The surface this nanobody covers is part helix, part strand: a patch of leucines and other oily side chains, bordered by arginines, with an exposed strand alongside. It belongs to a RelE family toxin from a type II toxin-antitoxin system in an unclassified Frankia.

Target sequence: MKYTFRWRERAVRQLRAIPQPTALALLRALSLLGDDPRRPGSQVKKLAGHEDRYRLRVGDHRLLYEMDDGVLVVLAVGVGHRREVYCGM

Starting nanobody: QVQLQESGGGLVQAGGSLRLSCAASGTIDSIRVDGWYRQAPGKEREFVAAIFGNGNTYYADSVKGRFTISRDNAKNTVYLQMNSLKPEDTAVYYCAVFLIPVRTGEGYLYWGQGTQVTVSS

A model of the two together, with the target as the first chain:
């Protein structure tokens, strides 16, 4: 079964602020998680301190998402290797 | 409550053409990115083509020059014209639509159920 995908408004604003080829790469990577958005992989990491929160890495960008009752919720889109992308979330 | 229905798949000889359609229902005033993906048996799903709201198109290298994505906004339908088909194009083709309703600014991704394309040599 495919999960329902929802992007919070902040994440949408972040996505729309980057060039289309990069935005497409992020959309493609999320779309290609298939039916198991929790599966371990080199690009997906479960984040400590949260019940069901993950990071998907795509080039220089990272997608922060949670699983919430069958819904994949994209919380934020960030740039670079800095852990501060996730601060205050 | 958006529903997507693919059609246009089938069996075709190498060198032939097919046009896939993806009709969307239940859509609202929104910004969108429409795309096609495919999955062959035993392989991972892969990106094929996308069209953004401003009409910009993007293609996987393996299909550039042979496939054309387009959208008819009046019919709320996205097309994939596939020319010069090869056996390697054999797959289930899925449409995907990312919508940003203007009212909420949130994003939603919808998938179709898939349509089989088989290219015989």
């Amino acid at each position: 079964m495919k999960y329902t995908f929802r992007w919070r408004e902040r994440a949408v604003r972040q996505l729309r602020a980057i060039p289309q080829p990069t935005a497409l790469a992020l959309l493609r990577a999320l779309s290609l998680l298939g039916d198991d958005p929790r599966r371990p992989g080199s690009q997906v990491k479960k984040l400590a301190g949260h019940e069901d929160r993950y990071r998907l890495r795509v080039g220089d960008h990272r997608l922060l998402y949670e699983m919430d009752d069958g819904v994949l919720v994209v919380l934020a889109v960030g740039v670079g290797h800095r852990r501060e992308v996730y601060c205050g979330m | 409550q958006v529903q997507l229905q693919e059609s246009g798949g089938g069996l075709v000889q190498a060198g032939g053409s097919l046009r896939l359609s993806c009709a969307a229902s239940g859509t609202i005033d929104s910004i969108r990115v429409d795309g096609w993906y495919r999955q062959a048996p035993g392989k991972e799903r892969e990106f094929v083509a996308a069209i953004f709201g401003n009409g910009n198109t993007y293609y996987a290298d393996s299909v550039k020059g042979r496939f054309t994505i387009s959208r008819d906004n009046a019919k709320n339908t996205v097309y994939l014209q596939m020319n010069s088909l090869k056996p390697e194009d054999t797959a289930v083709y899925y449409c995907a639509v990312f919508l940003i309703p203007v009212r909420t600014g949130e994003g939603y991704l919808y998938w179709g159920q898939g349509t089989q394309v088989t290219v015989s040599s």

Every structure and outcome here is computed, and none is measured. Numbering runs sequentially along each chain, with no antibody scheme. Each round applies several swaps to the incumbent, the best design so far, mostly in its binding loops, CDR1 to CDR3.

Q: Binder Phe52 lies against target Gln20 and Leu24, binder Phe98 against target Trp7, Leu15 and Leu27, and binder Tyr108 against target Arg6. What does F52W/F98V/Y108H do?

A: It ranks far worse than the start, and no reliable complex emerges. Valine is plausibly too short to cover the oily patch under Phe98, though the other swaps may share the blame.

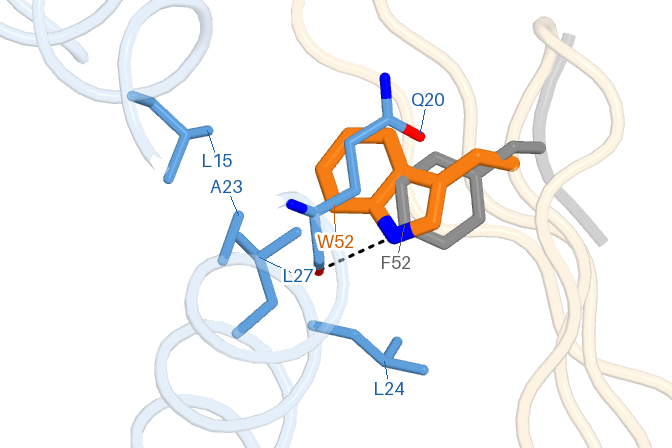
F52W near target Gln20 and Leu24, with the old side chain gray, the new one orange and target residues blue. Here and below, any dashes link polar atoms that lie close in one sampled model; only those that persist from model to model count as bonds in the text.

Q: In the binder's CDR2, Ala50 and Phe52 share target Leu24, while CDR3's Gly105 grazes target Glu9 and Val12. How does A50S/F52I/G105S fare?

A: Predicted affinity falls steeply. Ile52 keeps the old ring's partners and Ser105 meets target Glu9, but Ser50 only brushes target Arg28. Binder Phe47 leaves Leu24, and binder Asn54 and Asn56 lose their hydrogen bonds to target Gln20, suggesting a looser hold on this helix.

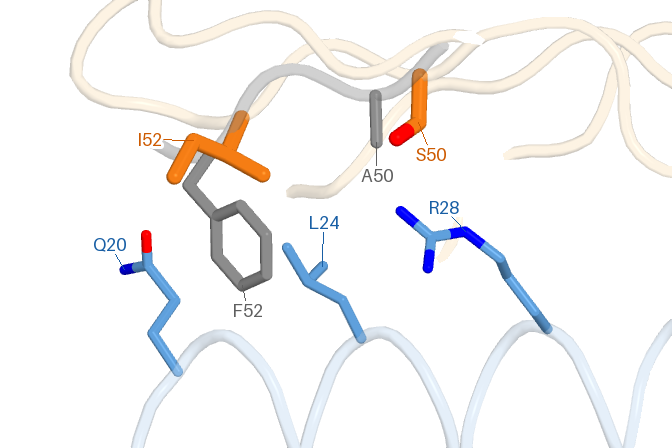
F52I and A50S beside target Gln20, Leu24 and Arg28.

Q: Binder Val33 touches target Leu27, binder Asn54 hydrogen-bonds to target Gln20, and binder Glu106 forms a salt bridge with target Arg6. What comes of V33L/N54S/E106T?

A: The variant is inferior by the score. Leu33 adds target Leu24 and Ser54 preserves its bond, but Thr106 only skims target Arg6, Trp7 and Val12. Removing the acid is a possible cause.

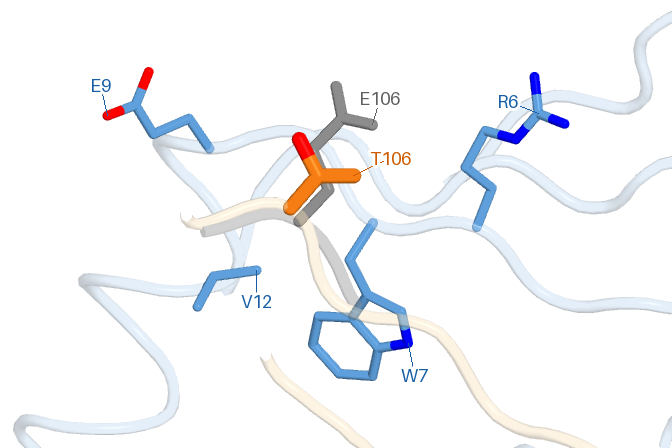
E106T among target Arg6, Trp7, Glu9 and Val12.

Q: Binder Tyr58 hydrogen-bonds to target Gln20 and also covers Pro21 and Leu24 on that helix. In CDR3, Gly107 pairs backbones with target Trp7, and Tyr108 leans on target Arg6. What about Y58I/G107M/Y108D?

A: The predicted effect is strongly negative, and the binder's placement becomes uncertain. Isoleucine lacks tyrosine's hydroxyl, and methionine may crowd the spot where the backbones meet.

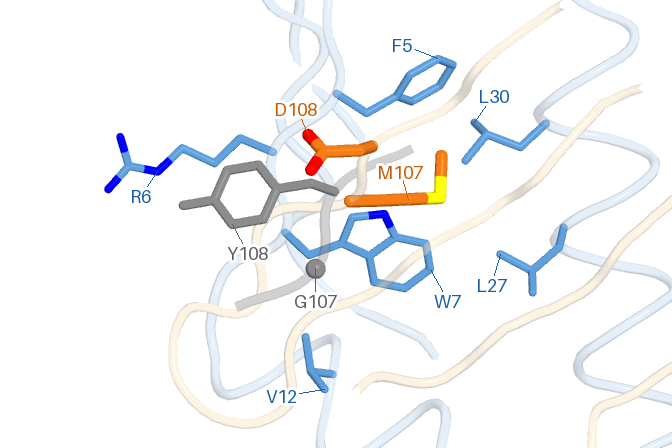
G107M and Y108D near target Phe5, Arg6 and Trp7.

Q: F52T/N54S/G107M changes the binder's ring over target Gln20 and Leu24, an amide bonded to Gln20, and the glycine opposite target Trp7. Where does it rank?

A: Far worse than the incumbent, with no trustworthy structure to inspect. Threonine probably covers less of Leu24 than phenylalanine does, and Gly107 may be hard to replace.

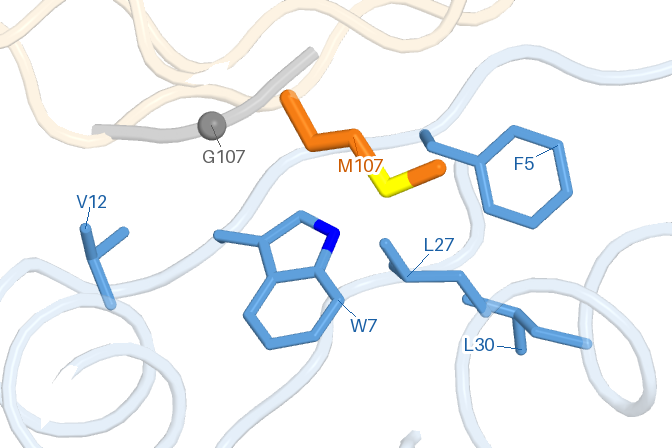
G107M with target Phe5, Trp7 and Val12.

Q: Binder Thr104 and Gly105 lightly touch target Glu9, just ahead of binder Gly107 and its bond to target Trp7. What happens with T104V/G105L/G107R?

A: Predicted affinity drops sharply, and the docking is unresolved. Glycine permits backbone angles that other residues resist, so losing both could change how CDR3 turns.

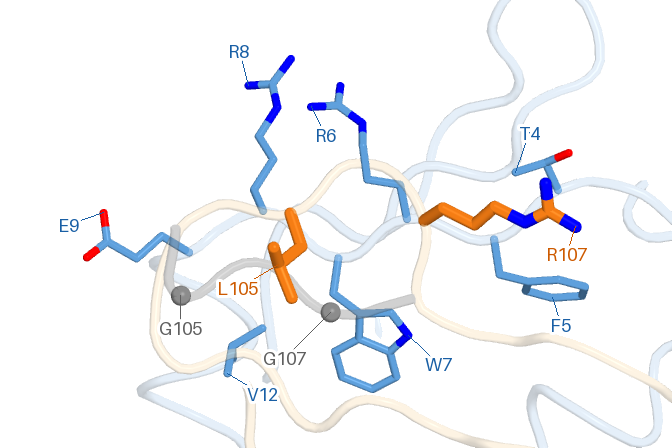
G107R and G105L, overlaid on the earlier design's pose, near target Arg6, Trp7 and Glu9.

Q: Binder Asn54 and Asn56 both hydrogen-bond to target Gln20, and binder Glu106 pairs with target Arg6. How does N54Q/N56S/E106S compare?

A: It ranks worse. Gln54 and Ser56 still bond to Gln20, but binder Tyr58 lets go of it, and binder Phe98 loses target Trp7. Ser106 hardly reaches Arg6 or Trp7. Either the missing acid or the rearrangement around Gln20 could be responsible.

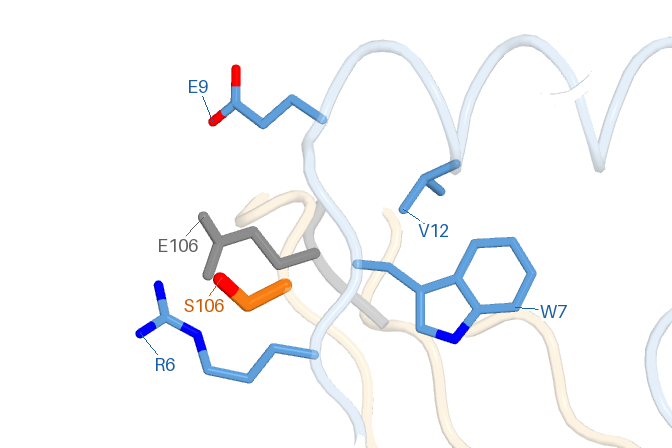
E106S facing target Arg6, Trp7, Glu9 and Val12.

Q: Binder Leu109 rests on target Phe5 and Ser31, binder Phe52 spans target Gln20 and Leu24, and binder Gly105 grazes target Glu9. What does F52L/G105H/L109F bring?

A: The predicted effect is negative. Phe109 adds a backbone hydrogen bond with Phe5 and His105 meets Glu9. However, binder Leu52 and Phe47 miss Leu24, and binder Asn56 and Tyr58 lose their bonds to Gln20. Losses on the helix seem to outweigh gains on the strand.

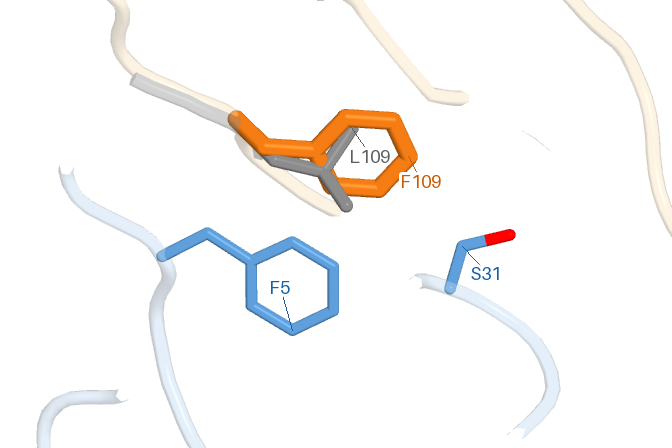
L109F beside target Phe5 and Ser31.

Q: Y58T/T104I/G105P replaces the binder's tyrosine over target Gln20, Pro21 and Leu24, along with two CDR3 residues that skim target Glu9. What is the result?

A: It is far inferior by the score, with no dependable binding geometry. Threonine likely cannot match tyrosine's reach, and proline may restrict the loop.

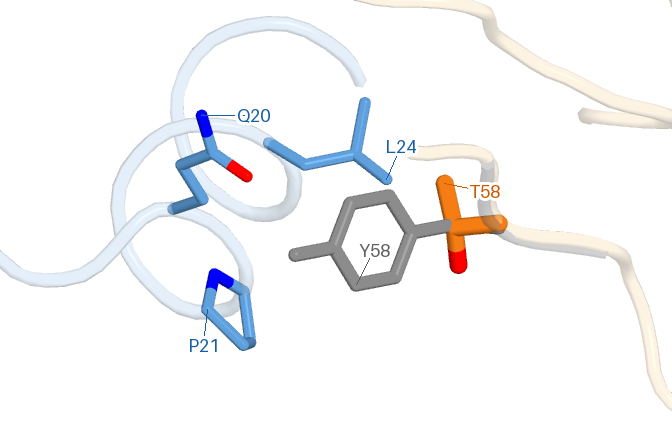
Y58T, overlaid on the earlier design's pose, with target Gln20, Pro21 and Leu24.

Q: In the binder's CDR1, Ser30 and Arg32 make no lasting contact with the toxin, while CDR2's Asn54 bonds to target Gln20. How does S30R/R32Y/N54S fare?

A: It ranks better and becomes the incumbent, so all three swaps carry forward. Tyr32 settles against target Leu15 and Arg16, Ser54 keeps the Gln20 bond, and binder Leu109 gains a backbone bond with target Phe5. Tyrosine is a likely contributor, since its ring can cover both leucine and the aliphatic stem of arginine without charge repulsion. The gain comes even though binder Arg30 sits near the similarly charged Arg16 and binder Glu106 loses its salt bridge to target Arg6.

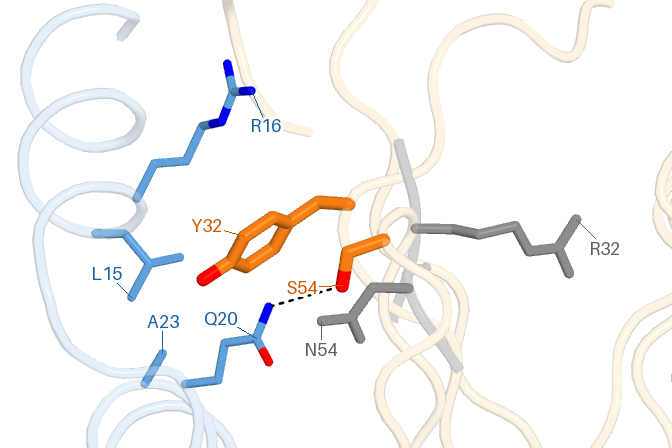
R32Y and N54S with target Leu15, Arg16 and Gln20.

Q: Binder Tyr32 now covers target Leu15 and Arg16, binder Phe52 remains on target Gln20 and Leu24, and binder Glu106 lies against target Glu9. What does Y32L/F52I/E106K do?

A: Predicted affinity falls a long way, and the complex cannot be placed with confidence. Two flat rings give way to branched side chains, and lysine may be unwelcome near target Arg6.

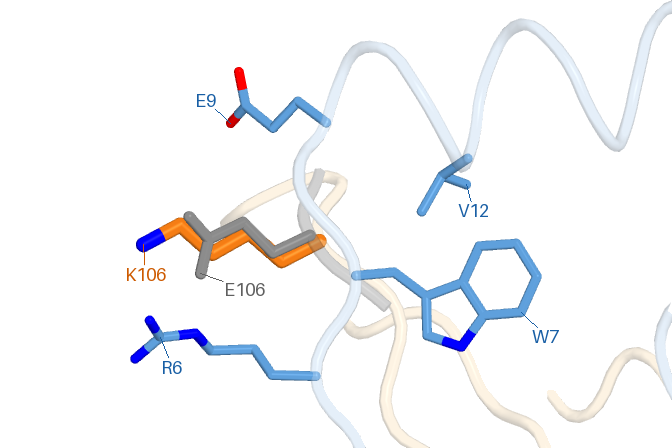
E106K near target Arg6, Trp7, Glu9 and Val12.

Q: Binder Ala50 and Phe52 flank target Leu24, and binder Phe98 sits among target Trp7, Leu15 and Leu27. Where does A50F/F52Y/F98K land?

A: It ranks far worse and yields no convincing pose. Burying lysine's charge among oily residues is probably costly, and a ring may not fit in alanine's space.

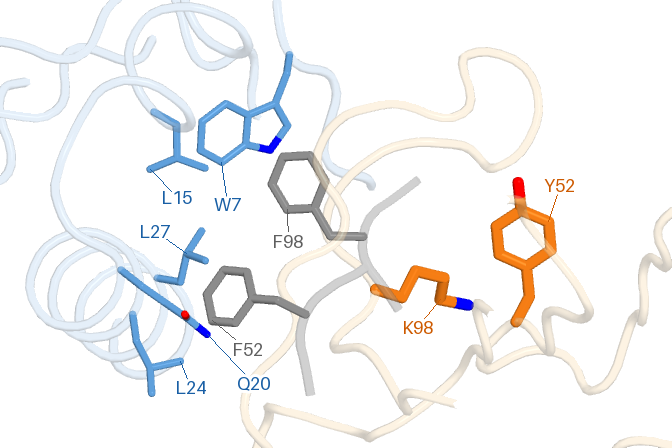
F98K and F52Y with target Trp7, Leu15, Gln20, Leu24 and Leu27.

Q: F52H/F98V/E106F alters the binder's contacts with target Gln20 and Leu24, the patch around target Trp7, and target Glu9, respectively. What follows?

A: A strongly negative predicted effect, with the arrangement of the chains left in doubt. Histidine is more polar than phenylalanine and valine is smaller, so weaker hydrophobic packing is a reasonable guess.

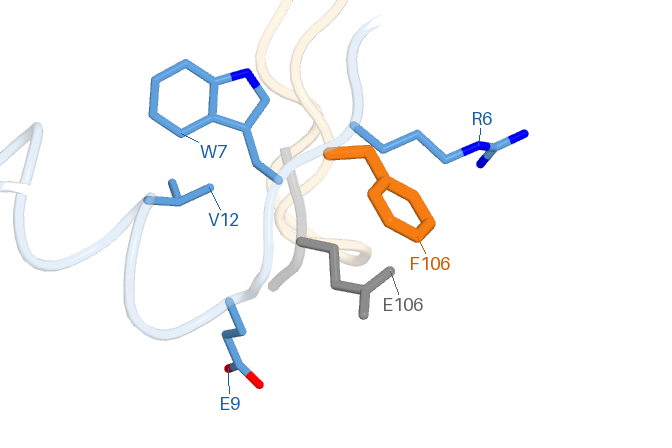
E106F beside target Arg6, Trp7, Glu9 and Val12.

Q: Binder Tyr58 holds target Gln20, Pro21 and Leu24, binder Gly105 brushes target Glu9 and Val12, and binder Gly107 bonds to target Trp7. What about Y58I/G105A/G107L?

A: By the score it is much inferior, and no clear binding mode appears. The missing tyrosine or the added bulk at either glycine could account for that.

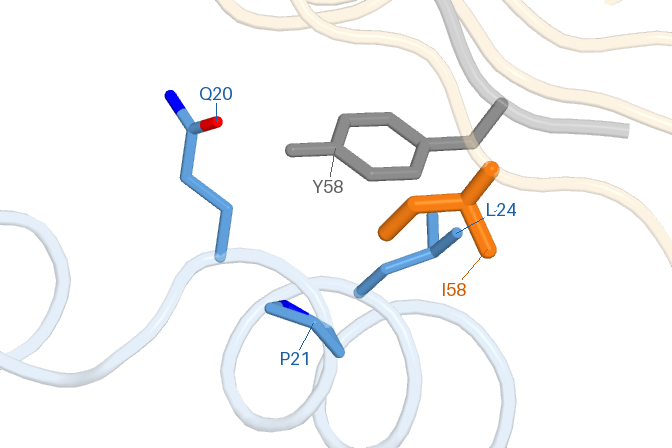
Y58I over target Gln20, Pro21 and Leu24.

Q: Y32G/G105I/E106Y replaces the binder's ring on target Leu15 and Arg16, plus two CDR3 residues beside target Glu9. How does it compare?

A: It ranks far worse. Ile105 touches Glu9 and Tyr106 reaches target Arg6, but Gly32 makes no lasting contact. Binder Tyr108 comes off Arg6, and binder Leu109 loses its backbone bond with target Phe5. The new packing apparently cannot repay the missing ring and weakened strand pairing.

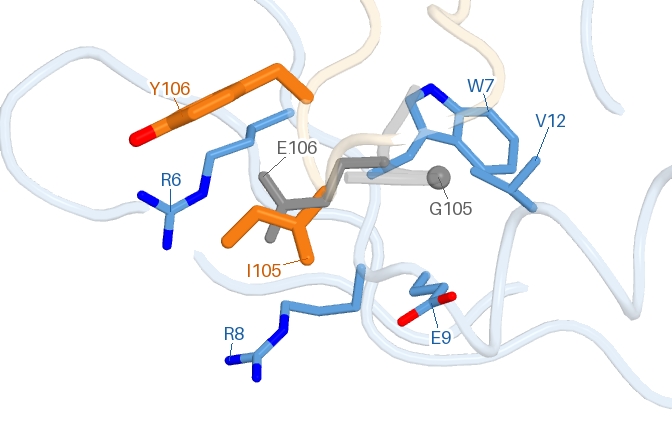
E106Y and G105I near target Arg6, Arg8 and Glu9.

Q: The binder's CDR1 residues Asp29 and Asp34 have no stable partner on the toxin, and its Glu106 rests against target Glu9. What comes of D29S/D34E/E106D?

A: Predicted affinity rises, and these swaps join the incumbent. Asp106 hydrogen-bonds to the backbone of Glu9, although binder Ser54 drops its bond to target Gln20. The shorter acid may place its carboxylate better for accepting that backbone bond. Ser29 and Glu34 still have no stable partner, but an indirect contribution from either remains possible.

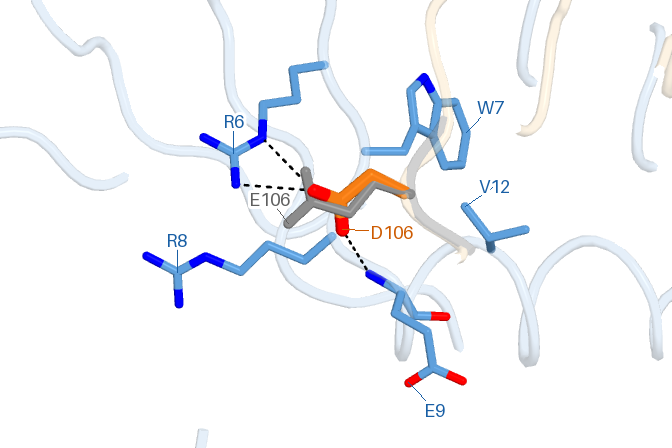
E106D with target Arg6, Arg8 and Glu9.

Q: Binder Ala50 and Tyr58 share target Leu24, with the tyrosine also on target Gln20 and Pro21, while binder Phe98 covers target Trp7, Leu15 and Leu27. What does A50N/Y58K/F98W bring?

A: The predicted effect is heavily negative, and the binder shifts. Trp98 keeps Trp7 and Leu27, adds target Phe5 and Leu30, and hydrogen-bonds to target Ser31, but leaves Leu15. Asn50 and Lys58 touch only Leu24. Binder Ile100 loses target Arg16, and binder Asp106 loses its bond. The larger ring may win its contacts by displacing the rest of the interface.

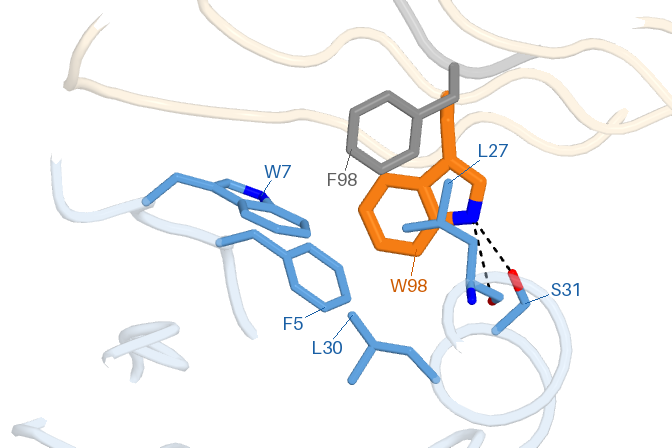
F98W, with the old binder overlaid on the new pose, among target Phe5, Trp7, Leu27, Leu30 and Ser31.

Q: Binder Asn56 bonds to target Gln20, while binder Gly107 and Leu109 pair backbones with target Trp7 and Phe5. What happens with N56K/G107Y/L109M?

A: Predicted affinity falls sharply. Tyr107 retains the Trp7 bond and presses on target Glu9 and Val12, while binder Ile100 loses target Val12 and Arg16 and binder Asp106 releases Glu9. Met109 trades Phe5 for target Trp7 and Leu27, and Lys56 scarcely reaches Gln20. A side chain at 107 can thus coexist with the backbone bond, but seemingly at its neighbors' expense.

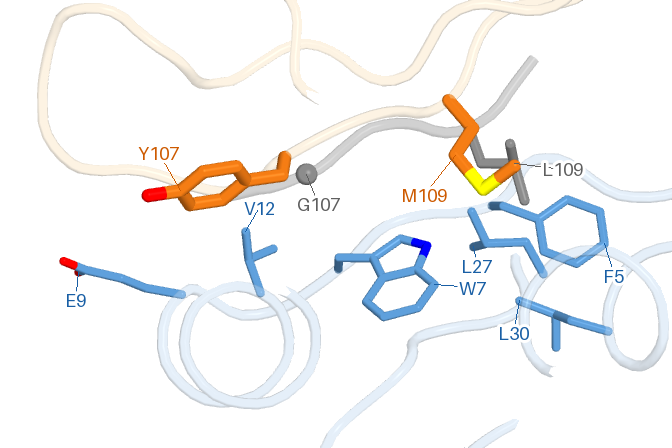
G107Y and L109M near target Phe5, Trp7, Glu9, Val12 and Leu27.

Q: Binder Ser29 has no lasting contact, binder Tyr32 covers target Leu15 and Arg16, and binder Asp106 bonds to target Glu9. How does S29D/Y32R/D106E, which restores their starting residues, fare?

A: It is far inferior by the score. Arg32 brings positive charge close to target Arg16, Glu106 only skims the surface around Glu9, and Asp29 remains without a partner. Repulsion in place of ring packing is a likely cause, together with the lost hydrogen bond.

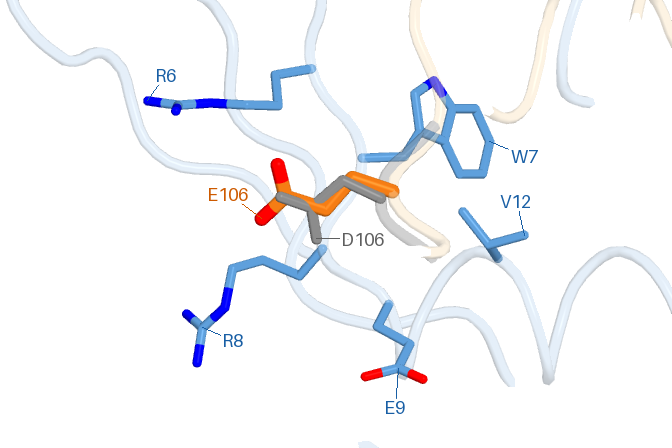
D106E beside target Arg6, Trp7, Glu9 and Val12.

The overall best design combines S30R/R32Y/N54S with D29S/D34E/E106D. It ranks far better than the start, and its interface is predicted with confidence.

Final nanobody: QVQLQESGGGLVQAGGSLRLSCAASGTISRIYVEGWYRQAPGKEREFVAAIFGSGNTYYADSVKGRFTISRDNAKNTVYLQMNSLKPEDTAVYYCAVFLIPVRTGDGYLYWGQGTQVTVSS

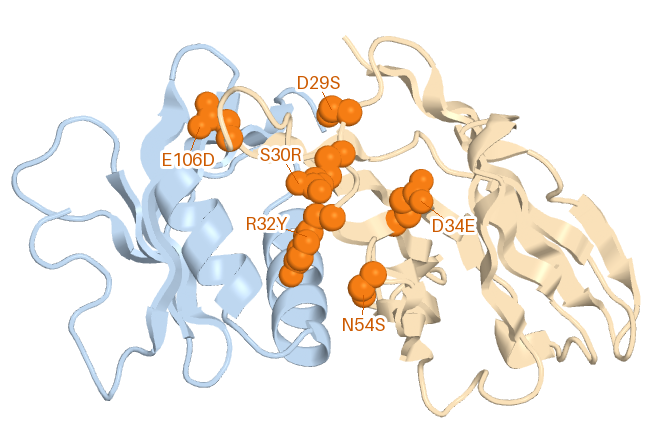
The final complex, with the target pale blue, the binder pale orange and side chains that differ from the start as orange spheres.

What does this target want? Because swaps always come in groups, the lessons for single positions are inferences. On the helices, the predictions favor aromatic cover: binder Tyr32 on target Leu15 and Arg16, binder Phe98 on target Trp7, Leu15 and Leu27, and binder Phe52 and Tyr58 beside a small Ala50 around target Leu24. Binder Asn56 and Tyr58 supply hydrogen bonds to target Gln20. Binder Ile100 on target Val12 and Arg16, and framework Tyr37 and Glu44 on target Arg28, also support the modelled interface, though no round tests them.

Along the strand, the predictions favor a close-fitting CDR3, with Gly107 and Leu109 pairing with the backbone of target Trp7 and Phe5, binder Tyr108 on target Arg6, and a short acid at binder 106 for the backbone of target Glu9. They disfavor designs that replace the binder's rings at 52, 58 or 98, add side chains at its glycines 105 and 107, or put positive charge at its positions 32, 98 or 106.